# An antibody Fv against a Bacteroidota thioredoxin domain protein

The starting design was an Fv that sat mainly through its light chain (LC) on a thioredoxin domain-containing protein from Bacteroidota, with the heavy chain (HC) at the edge.

Target: MEEWMINILQVRYKRNSVRRFHYLIILCLIFTGCESPKSNITNSDLHQAWQASLRDGKPIFIDFYTDWCRPCKVMDREVYSQQEIGDYLSNYYHAVKFNPEETKGVEAFGETFELDDGLGVNTFIYFATQSQFRGYPTAVILSSEGELLWFHTGYLTKGELLLALKSHN

Starting design: VH: EVQLVESGAEVKKPGSSVKVSCKASGGLSNIPRLSWVRQAPGQGLEWMGGINPKSGTANYAQKFQGRVTITADRSTSTVYMELSGLRSEDTAVYYCARDAPPSKKNLSDLWGRGTLVTVSS VL: QSVLTQPPSASGTPGQRVTISCSGSSSKISFNLWYWYQQLPGTAPKLLIYRNDFRPSGVPDRFSGSKSGTSASLAISGLRSEDEADYYCATYNLVRRIWVFGGGTKLTVL

A model of the two together, with the target as the first chain:
């Protein structure tokens, strides 16, 4: 069993709401237009986020993910979908979703970052983590000048993420 | 099973050129980058340059810029390294190698056995 | 020409822990990825550590890599006689997309 599945089960068990969550899933299926909650980070344009950060001085929050990353999908559903997280990001950060396996090129921080054929990823993820990238998900906070303020590899609970966001704005 | 098979040892005169081949027995499609690394007798490893065999784009160490040319022939699954203006200090074993880091499918590196090139009068 | 500096030799006795250092110039080196290779006499190099601290399949966990600033270290715990070899650090520069090898360290197992 994947570690992220165990964490989801613990969260629901802690909340004593397993049956209520089940009812919500069933109700959503009945009304065909209802889906699981989605990430509140909707911007994928790092260049735009960087330019906005230069204008107002707010730091940049980057969610590095891939389409095959199960913990990334769980985090989108259980953490990045939370209104408190979305509100805090929109107020204090320029938030970006970044898939380094599918991003061929981007200009940010006075550099051009390309997909490296040997590494199989856009080199921005190594720039952003000061070469400490290890796997997905990876969350990073950068200053408007590209200075690494904080990063984390792996799943983050809502509480852990919110603490990090409040500590680095 | 992928192997890198290099051409045989060569003896060359100063001022001439050498062209070493490296054939990928499993084809070039699983080799995002291939490098040439040399080692003079009793000396360390020295990166010369590399190529993306799919695009044909190569880059070189500054020391070898202008003397080395790396090319790929996808139809024969072979990469070539040509070194011109040979000097006695170019006597070395020349390795071809698939670049580390490996992708998820390629967790280990891959090296040829090396080609001895001797430059003597 | 080596931008990466390694001690030319190192030694240890069976069972000991040995570290081999590798240092480079400052500034842009922080965007490099660090690698370690083992070379037995008369053979091609073998990858021990990639991307700072990952081990390829088949490399024992007594080999470990670490990175600090512009430097890297290879540690070998539980030293064995078969570990006697030459060890090279290498970096891959993410901006220029070039490799640089260290000068190598000859490890003797006493």
């Amino acid at each position: 069993m994947e570690e992220w599945m165990i964490n989801i089960l613990q969260v629901r068990y802690k909340r004593n709401s397993v049956r209520r969550f089940h009812y919500l899933i069933i109700l959503c299926l009945i009304f065909t237009g209802c889906e699981s909650p989605k990430s509140n980070i909707t911007n994928s344009d790092l260049h735009q986020a960087w330019q906005a950060s230069l204008r107002d001085g707010k730091p940049i929050f980057i969610d590095f993910y891939t389409d095959w990353c199960r913990p990334c999908k769980v985090m989108d559903r259980e953490v990045y979908s939370q209104q408190e997280i979305g509100d805090y990001l929109s107020n204090y950060y320029h938030a970006v979703k970044f898939n380094p396996e599918e991003t061929k090129g981007v200009e940010a921080f006075g550099e051009t970052f390309e997909l490296d054929d040997g590494l199989g990823v856009n080199t921005f993820i190594y720039f952003a983590t000061q070469s400490q990238f290890r796997g997905y998900p990876t969350a990073v906070i950068l200053s408007s000048e590209g200075e690494l303020l904080w990063f984390h590899t792996g799943y983050l609970t809502k509480g852990e993420l919110l603490l990090a966001l409040k500590s680095h704005n | 099973e992928v192997q890198l098979v290099e051409s045989g040892a060569e003896v060359k005169k100063p001022g001439s050129s050498v062209k070493v081949s490296c054939k990928a027995s499993g084809g070039l499609s699983n080799i995002p980058r291939l490098s040439w690394v040399r080692q003079a007798p009793g000396q360390g490893l020295e990166w010369m340059g590399g190529i993306n065999p799919k695009s044909g784009t190569a880059n070189y160490a500054q020391k070898f810029q202008g003397r080395v040319t790396i090319t790929a022939d996808r139809s024969t699954s072979t990469v070539y390294m040509e070194l011109s203006g040979l000097r006695s200090e170019d006597t070395a074993v020349y390795y071809c190698a698939r670049d580390a880091p490996p992708s998820k499918k390629n967790l280990s590196d891959l090296w040829g056995r090396g080609t001895l090139v001797t430059v003597s009068s | 020409q080596s931008v990466l500096t390694q001690p030319p030799s190192a030694s240890g006795t069976p069972g000991q822990r040995v570290t081999i250092s590798c240092s480079g110039s400052s500034s842009k080196i922080s965007f490099n990825l660090w690698y370690w290779y083992q070379q037995l006499p008369g053979t091609a190099p073998k990858l021990l550590i990639y991307r700072n601290d990952f081990r390829p399949s088949g490399v024992p966990d007594r080999f470990s890599g670490s990175k600090s600033g512009t430097s890297a270290s290879l540690a070998i715990s539980g030293l064995r006689s078969e570990d006697e070899a030459d060890y090279y650090c290498a970096t891959y520069n993410l901006v220029r997309r070039i490799w640089v090898f260290g000068g190598g360290t000859k490890l003797t197992v006493l």

Numbering is sequential along each chain. All structures and binding effects came from computer models, and none was measured.

LC CDR1 and CDR3 covered target L119 and the helix carrying T123, Y126 and F127. Salt bridges flanked this patch, from LC R97 to target E114 and D116, and from LC D53 to target R134. HC P32 and N52 met target D117.

## LC contacts along the target helix and its neighboring loop

Trial 1 combined LC N52T and F54Y. N52 had hydrogen-bonded to the target S131 backbone, and F54 had rested against target R134. Predicted binding was essentially unchanged, so the start remained the baseline. T52 held no steady contact, while Y54 added a hydrogen bond to R134 and LC V95 reached target E111. The gains and loss may have canceled.

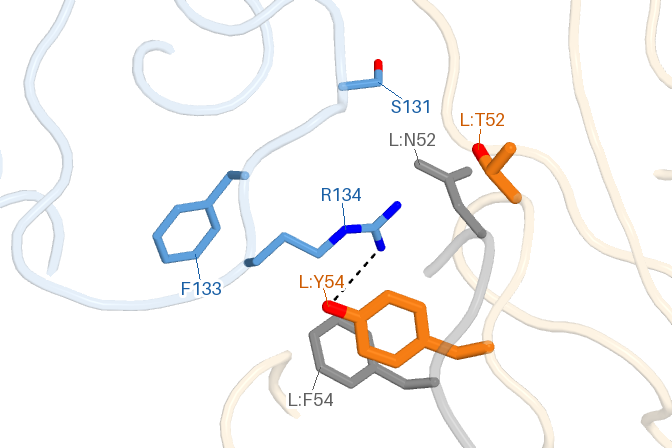
LC N52T and F54Y near target S131 and R134, with old side chains gray, new ones orange and target residues blue. Dashes in these pictures mark polar contacts in a single prediction; the text counts only contacts that most of the models share.

Trial 2 made LC L33R, where leucine had touched target L119, Y126 and S131. Computed binding went down, and the model found no reliable placement. A long, charged side chain probably suited this largely hydrophobic spot poorly.

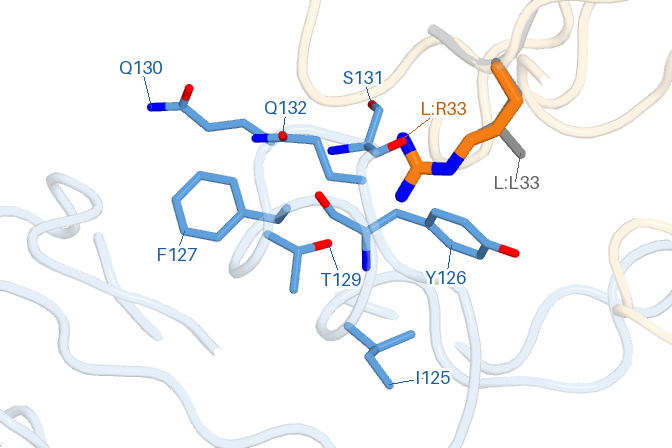
LC L33R, overlaid on the earlier pose, near target Y126, F127 and S131.

Trial 3 tested LC L94I, at a leucine lying against target T123 and Y126. Predicted binding improved greatly, and this became the baseline. I94 kept those contacts, reached target F127 and formed a backbone hydrogen bond to T123. HC P32 also gained target G118, and LC N52 and K67 made new hydrogen bonds to target S131. Branching nearer the backbone may have seated the loop more snugly on the helix.

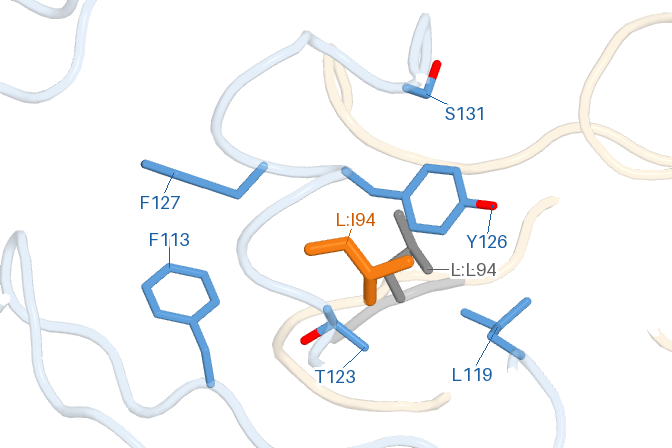
LC L94I beside target T123, Y126 and F127.

## Both chains around target L119 and F127

Trial 4 paired HC P102L with LC Y35I. The old residues had only grazed target G118 and L119, respectively. The pair was predicted to be strongly deleterious, and no dependable pose emerged. Either residue may have supported the shape of the binding loops.

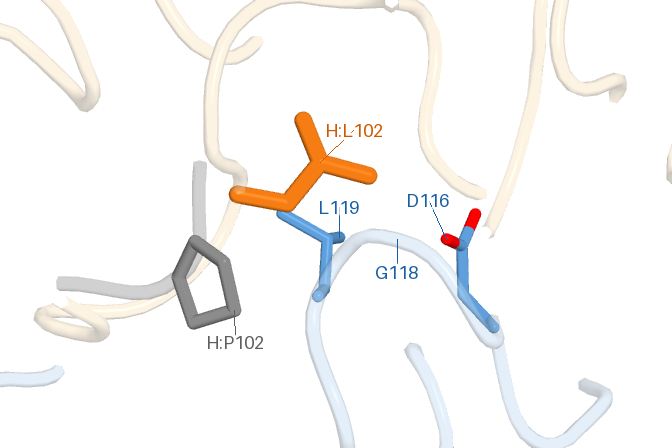
HC P102L, overlaid on the earlier pose, near target D116, G118 and L119.

In trial 5, LC L33I came with R51N. L33 had pressed against target L119 and Y126, which R51 only brushed. Computed binding fell sharply, leaving the placement uncertain. Isoleucine may have fitted poorly, or asparagine may have been too short.

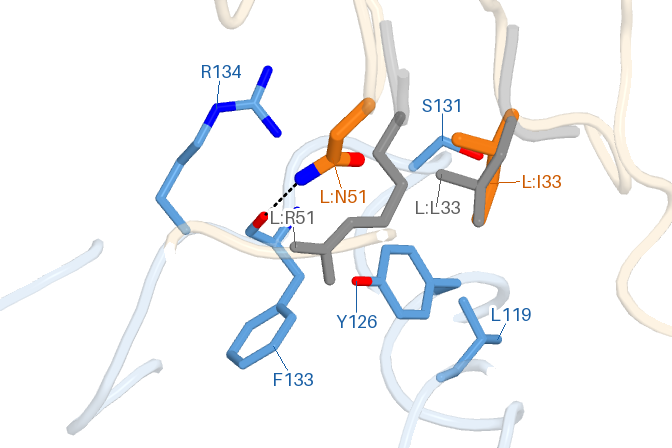
LC L33I and R51N near target L119, Y126 and S131.

Trial 6 joined LC F31V to F54Y. F31 had contacted target F127 and Q130, and F54 had lain on target R134. This variant was less likely to bind, by the model. V31 touched F127 and target S131, and Y54 stayed on R134, but HC P32 lost target G118 and LC N52 lost a hydrogen bond to S131. Removing the ring at 31 was a plausible cause, though it was not tested alone.

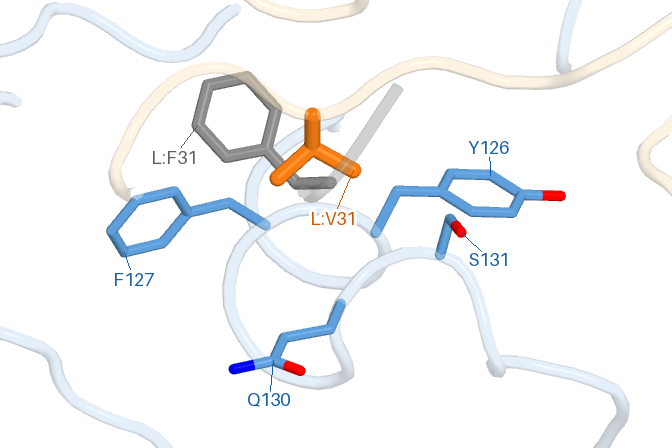
LC F31V near target F127, Q130 and S131.

Trial 7 introduced LC Y92T. The tyrosine had hydrogen-bonded to target D116 and leaned on both D116 and L119. The replacement was predicted to be very harmful, and the model could not settle on a pose. Threonine retained a hydroxyl but probably lacked the reach and surface of the ring.

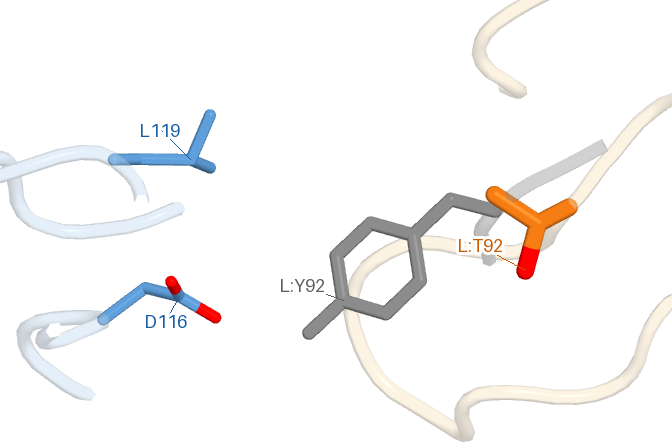
LC Y92T beside target D116 and L119.

Trial 8 combined HC D99L and LC F31Y. D99 had no persistent target contact, while F31 touched target F127 and Q130. Computed binding went up, and both replacements entered the baseline. L99 also stayed off the target, and Y31 kept F127. HC S103 now formed a backbone-to-backbone hydrogen bond with target G118, bonded to the target L119 backbone and nestled against L119. Removing the aspartate may have rearranged HC CDR3, but neither replacement could be credited separately.

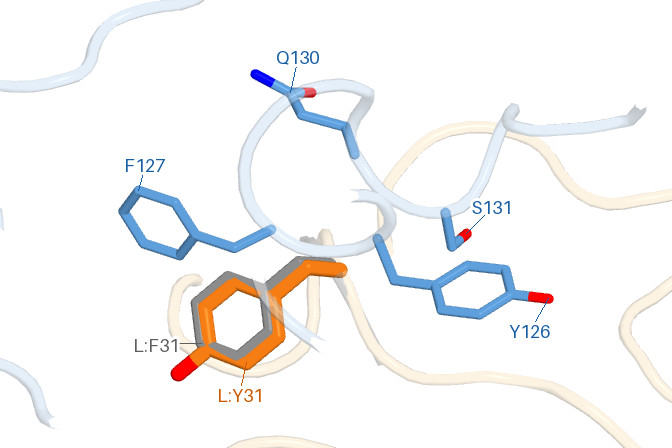
LC F31Y near target Y126, F127 and Q130.

Trial 9 made HC P101M, at a proline that skimmed target G118. Predicted binding was reduced. M101 only brushed G118 and target L119, and HC S103 lost its G118 bond and its packing against L119. New links from LC R51 to target Y126 and from LC R97 to target D116 apparently did not compensate. Proline's rigidity may have held S103 in place.

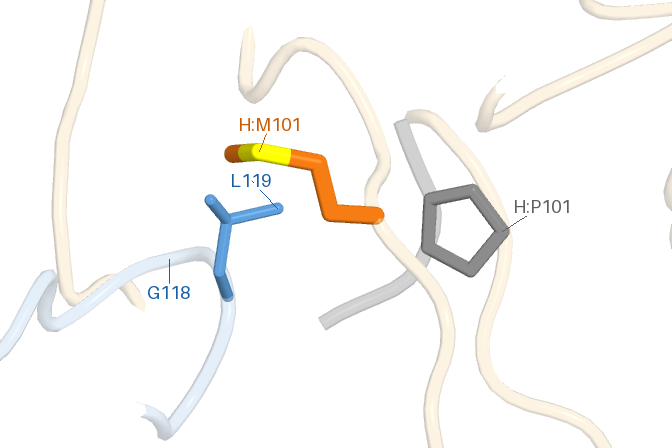
HC P101M beside target G118 and L119.

Trial 10 put HC P101L together with LC L33I. P101 had marginal contact with target G118, and L33 sat on target L119 and Y126. The combination was far less likely to bind, by the model, and had no trustworthy pose. Loss of the proline's constraint or of the leucine's shape could each have contributed.

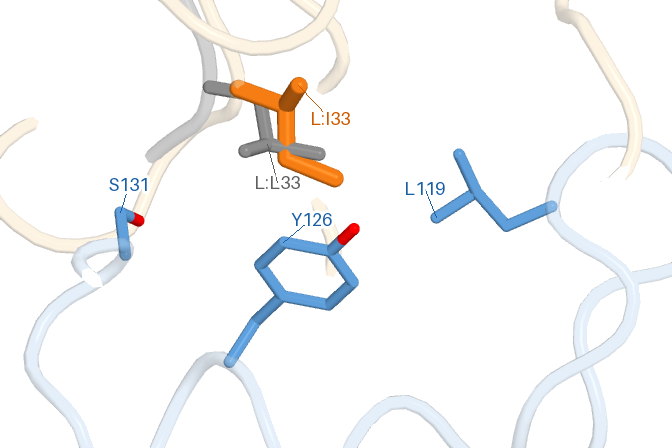
LC L33I near target L119, Y126 and S131.

Trial 11 tested LC S30L and Y31K. S30 had lightly touched target Q130 and S131, and Y31 had rested on target F127. Computed binding dropped steeply. L30 and K31 kept the same partners, so the contacts did not explain the loss. Lysine may have been a poor substitute for a ring against F127.

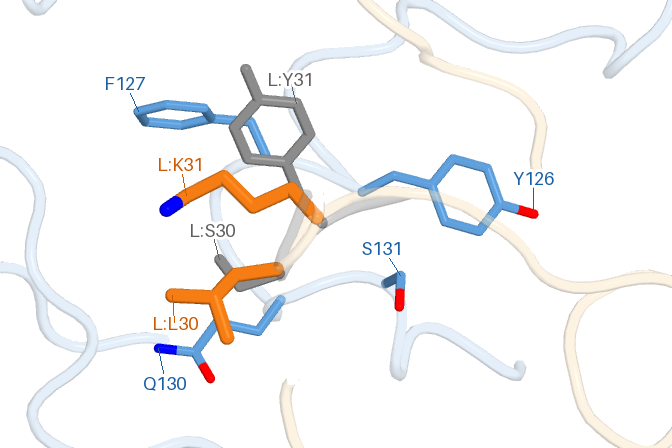
LC S30L and Y31K near target F127, Q130 and S131.

## LC CDR3 and its surroundings

Trial 12 combined LC V95I and R97L. V95 had contacted target E111 and F113, while R97 had a salt bridge to target E114 and a hydrogen bond to the target L115 backbone. The pair was predicted to be neutral, and the baseline stood. I95 additionally reached target F127, whereas L97 merely grazed target D116. Extra packing may have offset the lost polar bonds.

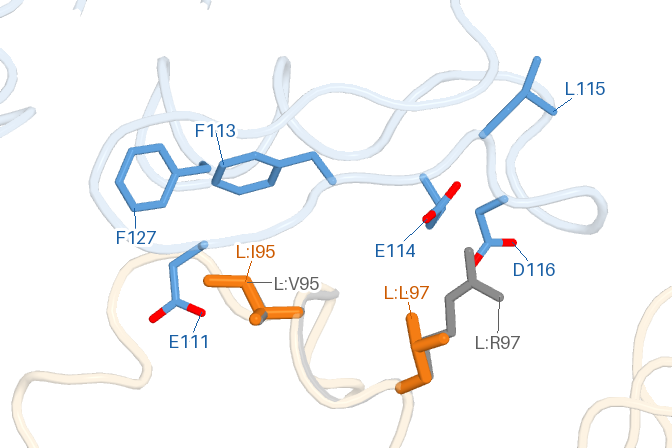
LC V95I and R97L near target E111, F113, E114 and F127.

Trial 13 made LC W99F, at a residue with no lasting target contact. It was predicted to be harmless but brought no gain, so it was not kept. F99 also stayed clear of the target, and the smaller ring presumably served the same structural role.

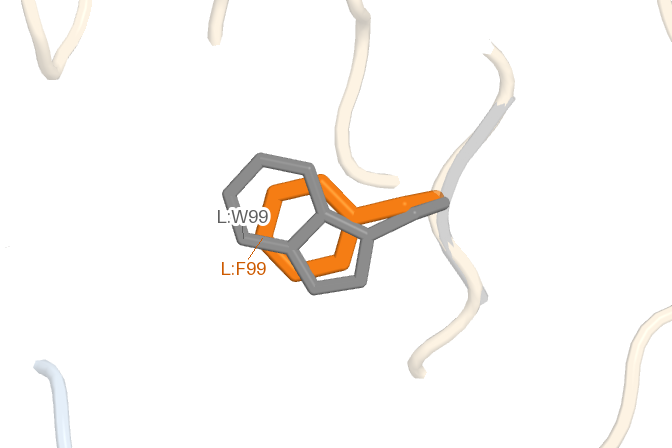
LC W99F, with no target residue close enough to draw.

Trial 14 was the reversion LC I94L. Isoleucine had touched target T123, Y126 and F127, with a backbone hydrogen bond to T123. Predicted binding was greatly reduced. Leucine lost that bond and F127, HC S103 no longer packed against target L119, and LC K67 lost a hydrogen bond to target S131. This mirrored trial 3 and suggested that shape at 94 affected how the whole Fv sat.

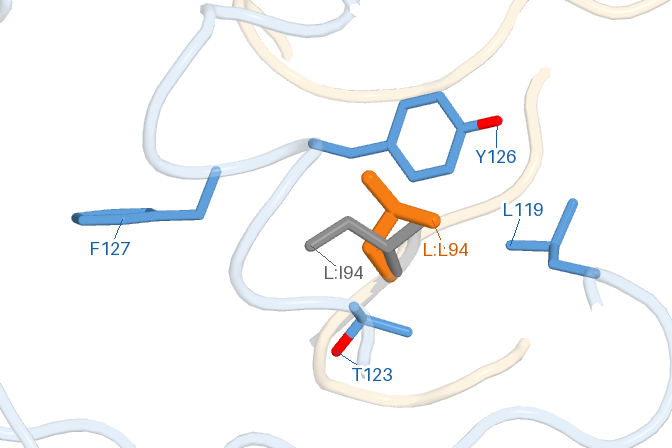
LC I94L beside target T123, Y126 and F127.

Trial 15 paired LC Y35R with I94A. Y35 had just reached target L119, and I94 had lain across target T123, Y126 and F127. The pair was predicted to be highly deleterious, with no convincing placement. Alanine was probably too small to cover the helix, though a charge near L119 may also have mattered.

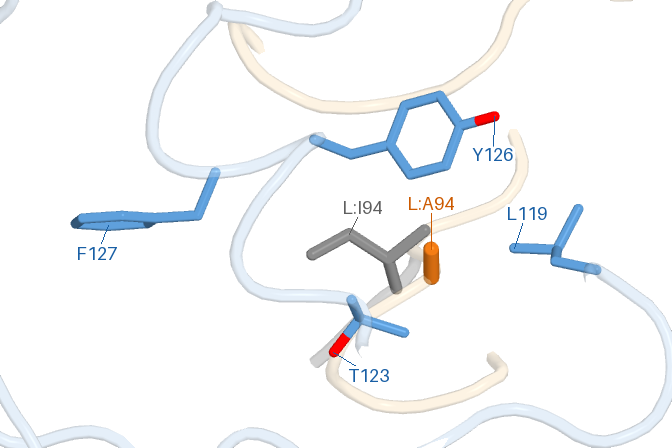
LC I94A near target T123, Y126 and F127.

## The interface as a whole

The best design came from trial 8 and carried HC D99L, LC F31Y and LC L94I. Its predicted binding was far better than the start's, and its interface was modeled with confidence.

Final design: VH: EVQLVESGAEVKKPGSSVKVSCKASGGLSNIPRLSWVRQAPGQGLEWMGGINPKSGTANYAQKFQGRVTITADRSTSTVYMELSGLRSEDTAVYYCARLAPPSKKNLSDLWGRGTLVTVSS VL: QSVLTQPPSASGTPGQRVTISCSGSSSKISYNLWYWYQQLPGTAPKLLIYRNDFRPSGVPDRFSGSKSGTSASLAISGLRSEDEADYYCATYNIVRRIWVFGGGTKLTVL

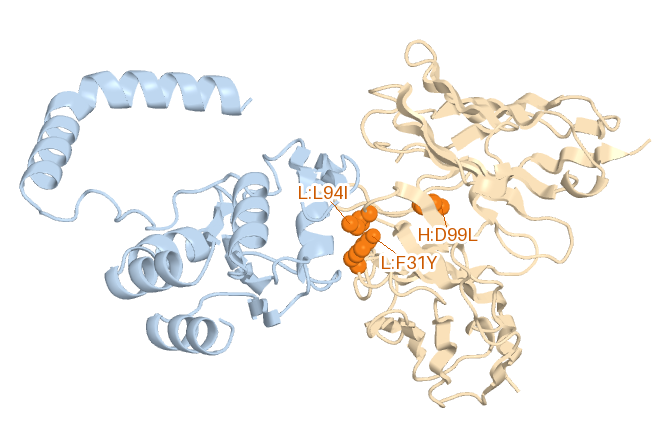
The final complex, with the target pale blue, the binder pale orange and side chains that differ from the start as orange spheres.

The predictions favored close hydrophobic packing over target L119, T123, Y126 and F127. The clearest preferences were isoleucine at LC 94 and tyrosine at LC 92, whose hydroxyl reached target D116. Leucine at LC 33 and an aromatic ring at LC 31 also looked preferable, though much of that evidence came from paired replacements. Proline at HC 101 appeared to help HC S103 meet the target G118–L119 backbone.

Polar contacts ringed this core: LC N32, N52 and K67 to target S131, LC D53 to target R134, HC N52 to target D117 and HC K104 to target E101. LC 52, 54, 95 and 97 tolerated the pairs tried in trials 1 and 12, and LC 99 accepted phenylalanine. The predictions argued against putting charge into the hydrophobic patch, shrinking its side chains, removing the HC CDR3 prolines, or treating leucine and isoleucine as interchangeable.